Student: The target is a 4'-phosphopantetheinyl transferase domain-containing protein from Hyphomicrobiales, possibly just one domain of it: MIVGVGVDLCRVDRIRRSVDRFGKDWLDEVFTDAEQARLGPGEQLVQRAAMGFALKEACSKTIGTGFAGGNRRHNFLVNIDGLGCSIRLTGAARRRAVNLCGTSALVQLRTHIRSTAWVSALAVLEVGSSRSWIGCTDLLSLLPD

The starting design is a 78-residue minibinder: SKKLLKKLKKRKKKLKKKYPEEKMKAVNVIAKAVEAVANGEEPSEEQLGIKVKLPKKDFDILLKLFKQLIDIFEKIFN

Folding the sequences together gives this model.
């Protein structure tokens, strides 16, 4: 059963400006070191950071709290590579998802980058099987336009 | 452009006739995010998520609608 839907649209240029101006300080605010290690170099970093930022925003909306109440962006651990994306909920975010879905919470994700200008993210929270959390089933595409 | 925003509104109205109210809650979340950006607004920190009760099989429908609305959004910015 689907119990939550979240969406975010993010300007890649906004993320690029934040990375250019603040560098690692901005990255540390949004991503863990483990997440940052998978962002890649140059423009790939900016694109993956934009997708990761939008996925965290969309996912936080599926649990109805955003980043309030002790929920931080670090409570939404994303992995983005050429094969797809996934998310793992921890701490307060995990507890909230369990409160909504029981121990079988699953998040389905989609992200798309269009013309390097915008990232779209869809997150769908559902009651899963006996596996107790997280899922990314498909990445729409990392195709540049 | 105002023309493409009218297309988005027309599409949303069509979907409202096609889908039951519970599905339209999810469609409206997607449409509101697109409308905000199309109007030159940042999608706000507002709660754009929504609680629903939908069958798991409806994920493919939500995904299809998401793609359709994003295609309209992209035309606004091209």
């Amino acid at each position: 059963m689907i119990v939550g839907v979240g969406v975010d649209l993010c300007r890649v240029d906004r993320i690029r400006r934040s990375v250019d101006r603040f560098g690692k300080d901005w990255l540390d605010e949004v991503f863990t070191d483990a997440e940052q290690a998978r962002l890649g170099p140059g423009e790939q970093l900016v694109q993956r950071a934009a997708m990761g930022f939008a996925l965290k925003e969309a996912c936080s909306k599926t649990i109805g709290t955003g980043f309030a109440g002790g929920n931080r962006r670090h409570n939404f651990l994303v992995n983005i590579d050429g094969l797809g994306c996934s998310i793992r909920l921890t701490g307060a975010a995990r507890r909230r998802a369990v409160n909504l879905c029981g121990t079988s919470a699953l998040v389905q994700l989609r992200t798309h980058i269009r013309s390097t200008a915008w990232v779209s993210a869809l997150a769908v929270l559902e009651v899963g099987s006996s596996r107790s959390w997280i899922g990314c089933t498909d990445l729409l595409s990392l195709l540049p336009d | 452009s105002k023309k493409l925003l009218k297309k988005l509104k027309k599409r949303k109205k069509k979907l409202k006739k096609k889908y039951p109210e519970e599905k339209m809650k999810a469609v409206n979340v997607i449409a509101k995010a697109v409308e905000a950006v199309a109007n030159g607004e940042e999608p706000s920190e507002e709660q754009l998520g929504i609680k629903v009760k939908l069958p798991k099989k409806d994920f493919d429908i939500l995904l299809k609608l998401f793609k359709q609305l994003i295609d309209i959004f992209e035309k606004i910015f091209n």

Where do they meet?

Tutor: Mainly along the target's strands, M1 to L9 and R110 to E126. The binder's second helix covers target V7 and L9, its short strand pairs with target V3 and V5, and its third helix runs from target V124 to W118, forming salt bridges with target R114. Every structure here, and every gain, loss or tie, is computed rather than measured.

Student: Hypothetically, would swapping the binder's F66->H make it worse at binding the target or better?

Tutor: Worse, in the prediction. F66, in the third helix, rests against target S120, A121 and L122. With the smaller, more polar histidine, the binder cannot be placed reliably, so lost hydrophobic contact is only a possible cause.

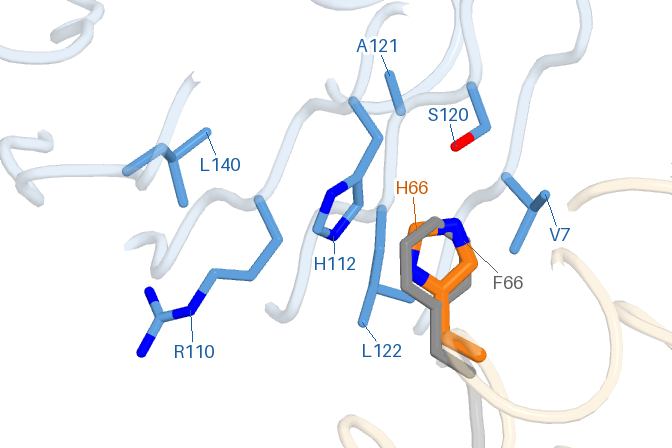
F66->H near target S120, A121 and L122, with the old side chain gray, the new one orange and target residues blue. Throughout, dashed lines are the polar contacts of just the one model drawn; the text goes by what most predictions agree on, which may be fewer bonds.

Student: Predict the outcome of I50->A on complex formation.

Tutor: Complex formation is predicted to be favoured. This strand position hydrogen bonds to target V5 backbone to backbone, which alanine does too. Binder L48 gains a backbone bond to target V7 and I70 reaches target H112, though K53 leaves target M1. Extended strand pairing may explain the gain. A50 enters the parent sequence, the best design so far.

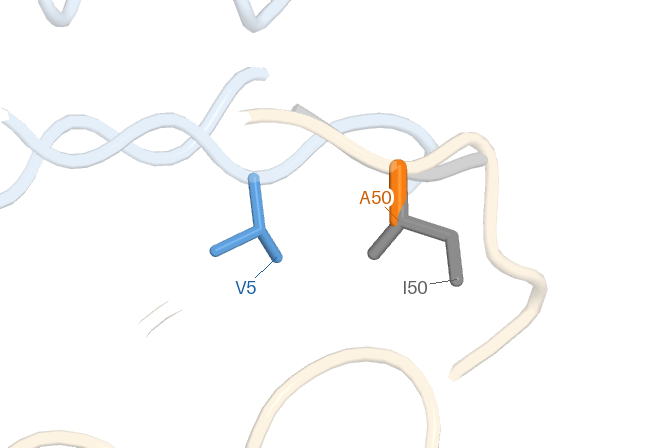
I50->A beside target V5.

Student: Is the variant with E42->D and F66->H an improvement over the parent sequence?

Tutor: Yes, a predicted improvement, and both swaps stay. In this parent, loop residue E42 only grazes target R14, whereas the shorter aspartate forms a salt bridge with it. H66 keeps contact with target S120 and L122 and hydrogen bonds to the serine. Since histidine fared worse in the starting design, its value seems to depend on the surrounding sequence.

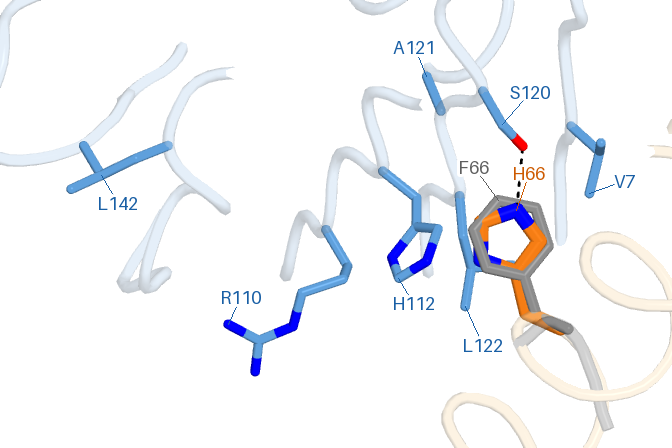
F66->H near target H112, S120 and L122.

Student: Would K53->F with H66->I make binding worse or better?

Tutor: Much worse, by prediction, with no dependable placement. The loop lysine lay against target M1, and isoleucine cannot supply histidine's hydrogen bond to target S120. Either swap could be responsible.

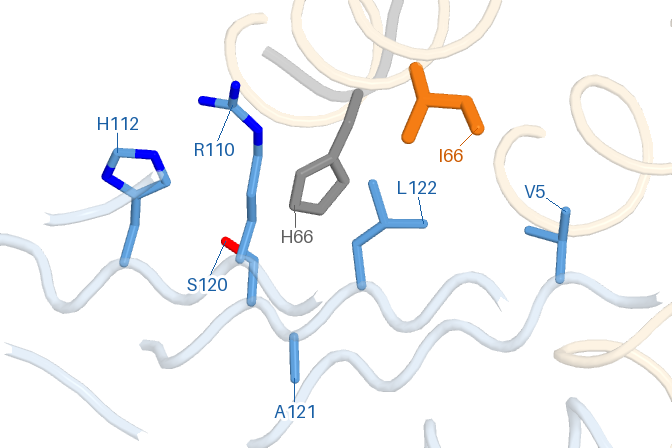
H66->I near target S120, A121 and L122.

Student: What do P55->S and F59->Y do to complex formation?

Tutor: It is predicted to be disfavoured. Loop position 55 only brushes target I2 with either residue. In the third helix, tyrosine keeps phenylalanine's contact with target V124 and adds I2, while binder A26 loses target V5. Serine may loosen the loop, but the contacts give no clear cause.

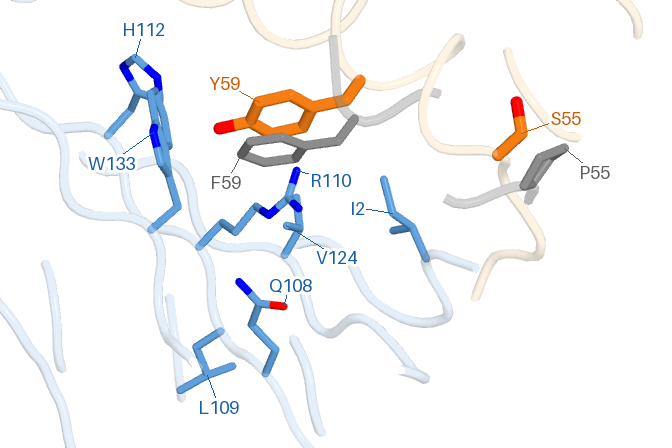
F59->Y and P55->S near target I2, R110 and V124.

Student: Does combining P43->V, G49->S and F59->L improve on the parent sequence?

Tutor: No, it's a large predicted step backward, leaving the binder's position uncertain. Loop residue P43 touched target L9 and bonded through its backbone to target K61, G49 skimmed the target's first strand, and F59 met target V124. Replacing proline and glycine changes backbone preferences, which might matter as much as losing the ring.

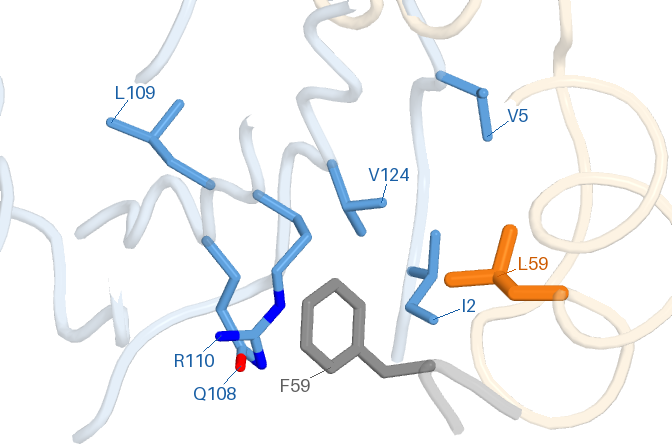
F59->L near target I2, R110 and V124, overlaid on the earlier design's pose.

Student: Hypothetically, is binding worse or better with H66->P, I70->N and F73->W?

Tutor: Far worse, as modelled, and no trustworthy complex emerges. These third-helix residues covered target S120, L122, L9 and W118. Proline tends to disrupt helices, asparagine makes a hydrophobic contact polar, and tryptophan needs more room, so all are suspects.

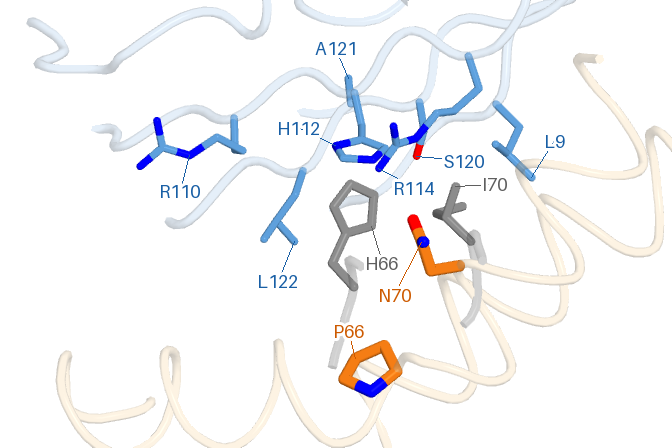
H66->P and I70->N near target L9, S120 and L122, overlaid on the earlier design's pose.

Student: Predict the outcome of A50->Q with L54->V.

Tutor: Complex formation is predicted to be strongly disfavoured. Yet both positions keep their backbone bonds, to target V5 and I2 respectively. Binder V54 and F59 even gain packing against I2, while A26 loses V5. These contacts don't account for so large a drop.

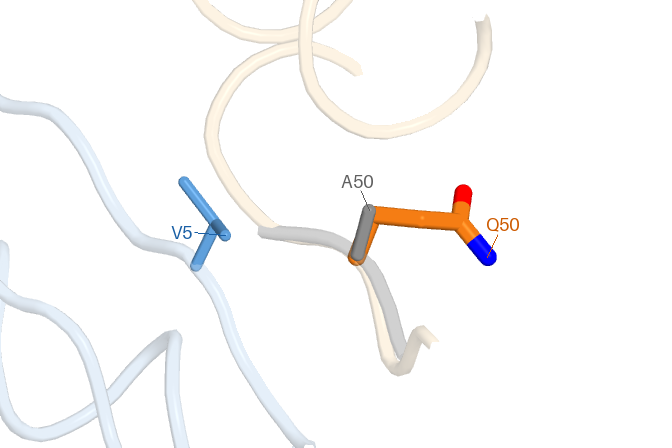
A50->Q beside target V5.

Student: Is the V52->Y and E74->Y variant an improvement?

Tutor: No, it's predicted to be a major setback, with no reliable arrangement. V52 nestled against target I2, V3 and G4, where tyrosine may be too bulky. Tyrosine at 74 also removes the charge that paired the third helix with target R114.

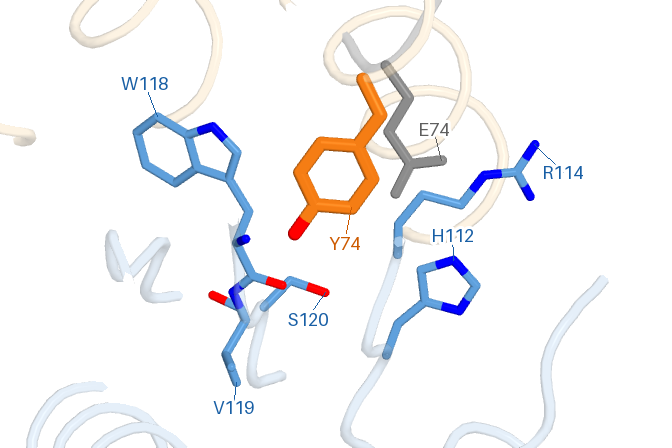
E74->Y near target R114 and W118.

Student: Would P43->H, K56->A and L62->K weaken or strengthen binding?

Tutor: Weaken it greatly, in the prediction, and the docking becomes uncertain. P43 is again removed from target L9 and K61. K56 only skirted target M1 and E126, while position 62 now brings a charge near the hydrophobic target V5, L122 and V124. The trial cannot separate these effects.

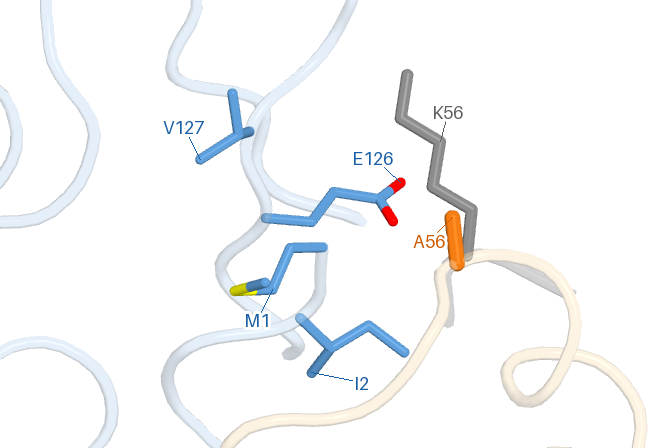
K56->A near target M1, I2 and E126.

Student: How does D58->Y affect complex formation?

Tutor: It is predicted to be disfavoured. Both side chains at this third-helix position hardly reach target I2. Elsewhere, binder I70 gains target H112, but V52 loses target G4 and D71 loses its salt bridge to target R114, suggesting an indirect cost.

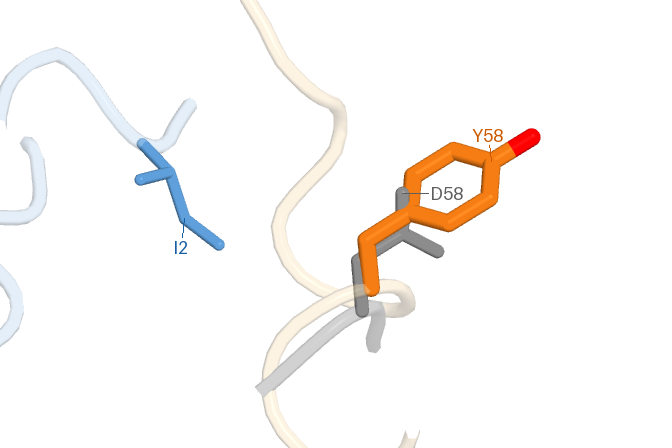
D58->Y beside target I2.

Student: Do V29->M, F59->T and E74->Q together beat the parent sequence?

Tutor: No, they're a big predicted step backward. In the second helix, methionine extends valine's contact with target V7 to V5 and G6. Threonine keeps target V124 and hydrogen bonds to target E126. Glutamine still touches target R114, but without a salt bridge. Losing the charge or the aromatic ring may outweigh the additions.

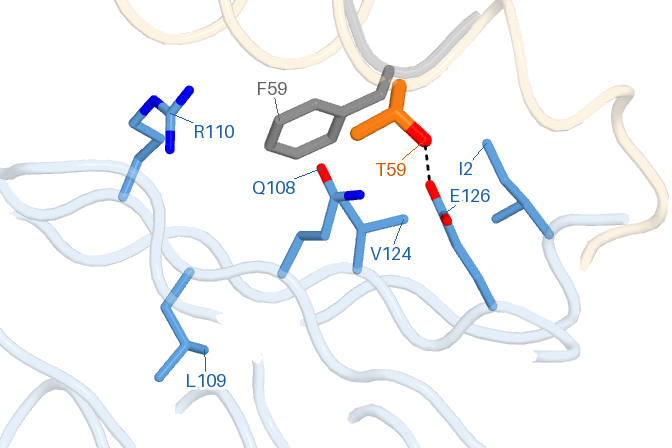
F59->T near target V124 and E126.

Student: Hypothetically, would I30->V make binding worse or better?

Tutor: Worse, as computed. I30, in the second helix, sits against target V7, which valine, a carbon shorter, scarcely reaches. Binder I70 gains target H112, but A26 loses target V5 and D71 its salt bridge. The extra reach probably helps seat the helix.

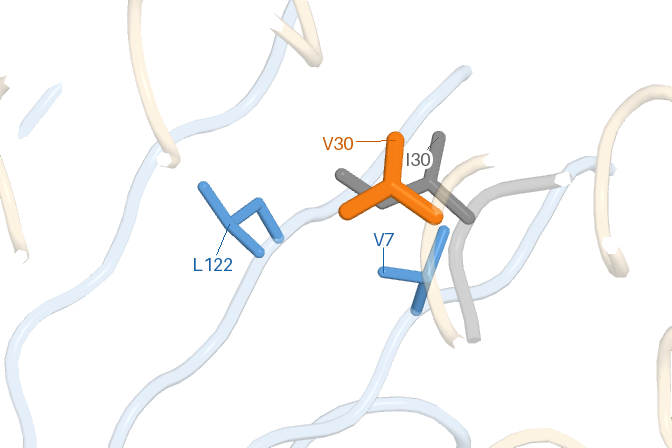
I30->V near target V7 and L122.

Student: Predict the outcome of K56->S, L63->V and K67->N.

Tutor: Complex formation is predicted to be favoured, and all three join the parent sequence. Where K56 made glancing contacts, serine hydrogen bonds to target E126 and the M1 backbone, and through its own backbone to target R110. L63 only grazed target L122, whereas valine settles against target H112. K67 leaned on H112, whereas asparagine hydrogen bonds to it and to target R114. Binder F59 also gains target T111. Short polar groups may suit this arginine-bearing surface better than lysines, though no swap earns the credit alone.

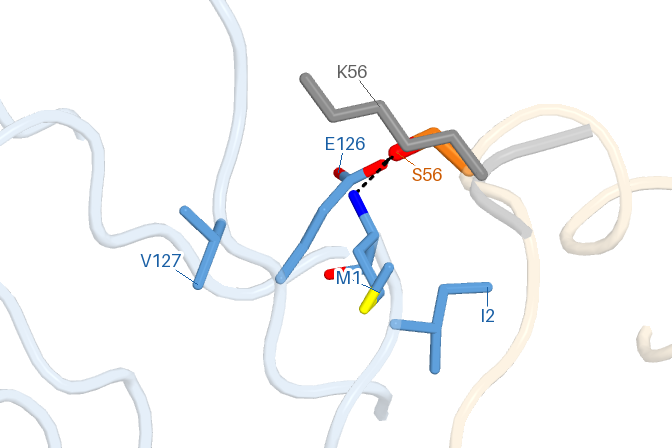
K56->S near target M1, I2 and E126.

Student: Is F73->L an improvement over the parent sequence?

Tutor: No, it's a predicted step backward. Leucine still touches target W118, and binder E74 gains target T116. A flat aromatic ring plausibly fits the tryptophan better than a branched side chain does.

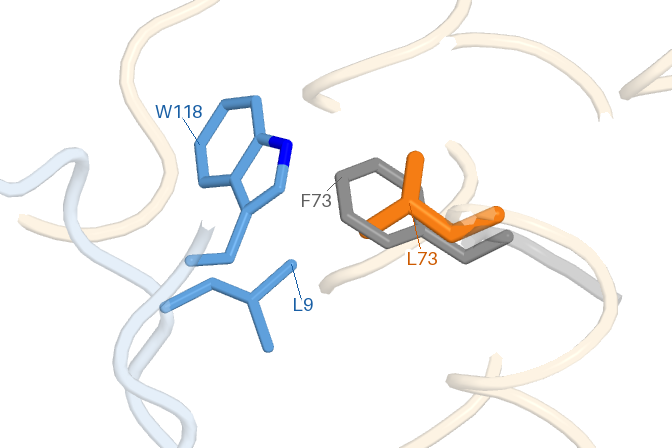
F73->L near target L9 and W118.

Student: Would P43->L, L62->E and H66->L make binding worse or better?

Tutor: Much worse, by prediction, with no convincing placement. The loop loses its proline beside target L9, position 62 becomes charged near target L122 and V124, and leucine cannot replace histidine's bond to target S120. Any of these might contribute.

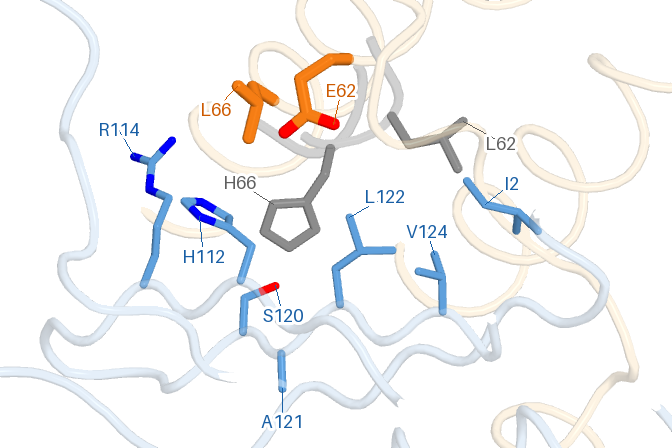
H66->L and L62->E near target S120, L122 and V124, overlaid on the earlier design's pose.

Student: What does K53->E do to complex formation?

Tutor: It is predicted to leave it essentially unaffected, so the parent sequence stays. Lysine lies against target M1, while glutamate only brushes M1 and I2. Neither that contact nor the charge seems important.

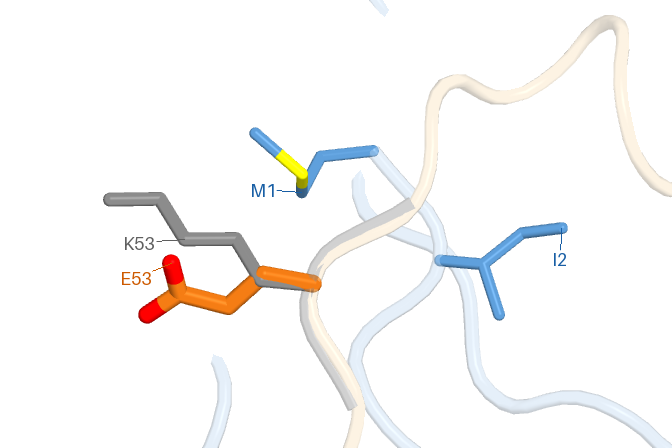
K53->E near target M1 and I2.

Student: Is the I30->P and D42->N variant an improvement?

Tutor: No, it's a steep predicted decline, and the binder's position becomes doubtful. Proline may distort the second helix where I30 met target V7, and neutral asparagine cannot keep the salt bridge to target R14.

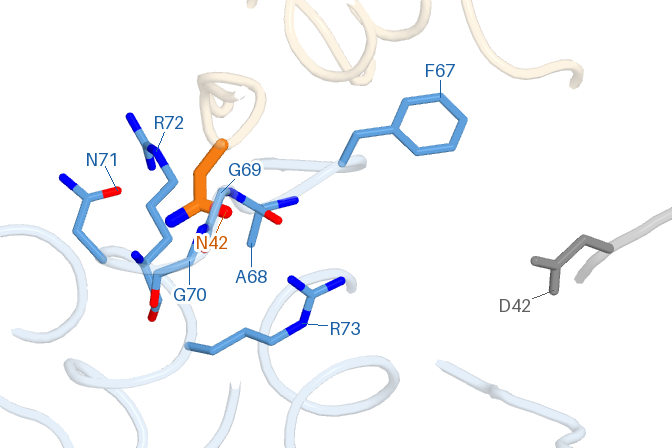
D42->N near the target stretch from F67 to R73, overlaid on the earlier design's pose.

Student: Hypothetically, would A50->R make binding worse or better?

Tutor: Neither, in the prediction, so alanine stays. Arginine keeps the backbone bond to target V5, and a long side chain apparently fits. That casts some suspicion on L54->V in the earlier pairing with glutamine, without settling it.

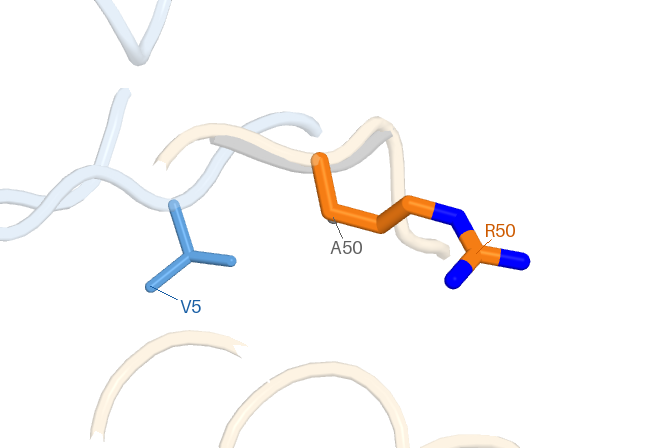
A50->R beside target V5.

Student: Which design comes out best overall?

Tutor: The one carrying E42->D, I50->A, K56->S, L63->V, F66->H and K67->N. It is predicted to bind far better than the start, with a confidently modelled interface: SKKLLKKLKKRKKKLKKKYPEEKMKAVNVIAKAVEAVANGEDPSEEQLGAKVKLPSKDFDILVKLHNQLIDIFEKIFN

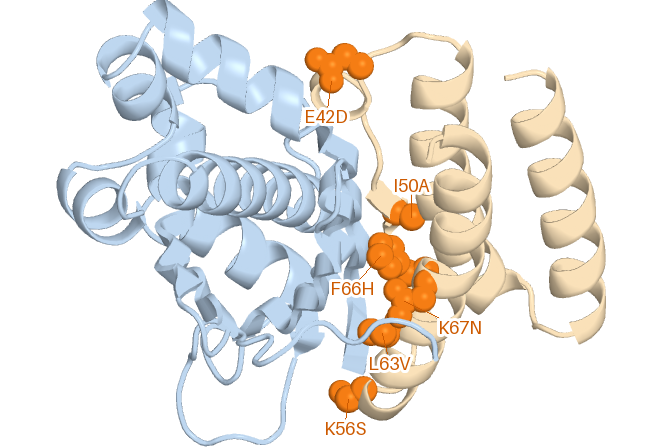
The final complex, with the target pale blue, the binder pale orange and side chains that differ from the start as orange spheres.

Student: So what does this target want from a binder?

Tutor: The predictions favour backbone pairing from binder positions 50, 52 and 54 to target V5, V3 and I2, supported by hydrophobic side chains over target V7 and L9. Single swaps argue for isoleucine at 30 and phenylalanine at 73, facing target W118. Position 50 takes alanine or arginine, both apparently preferable to isoleucine, and 53 accepts either charge.

With evidence only from combined swaps, they also favour acids at 42 and 74 for target R14 and R114, P43 in the loop, F59 against target V124, V63 against target H112, and hydrogen-bonding serine, histidine and asparagine at 56, 66 and 67, with the histidine depending on context.

They discourage tyrosine at 58 and shrinking 30 or 73. More tentatively, avoid prolines within the helices, charge at 62, bulk at 52 and neutralising the acids that face the target's arginines.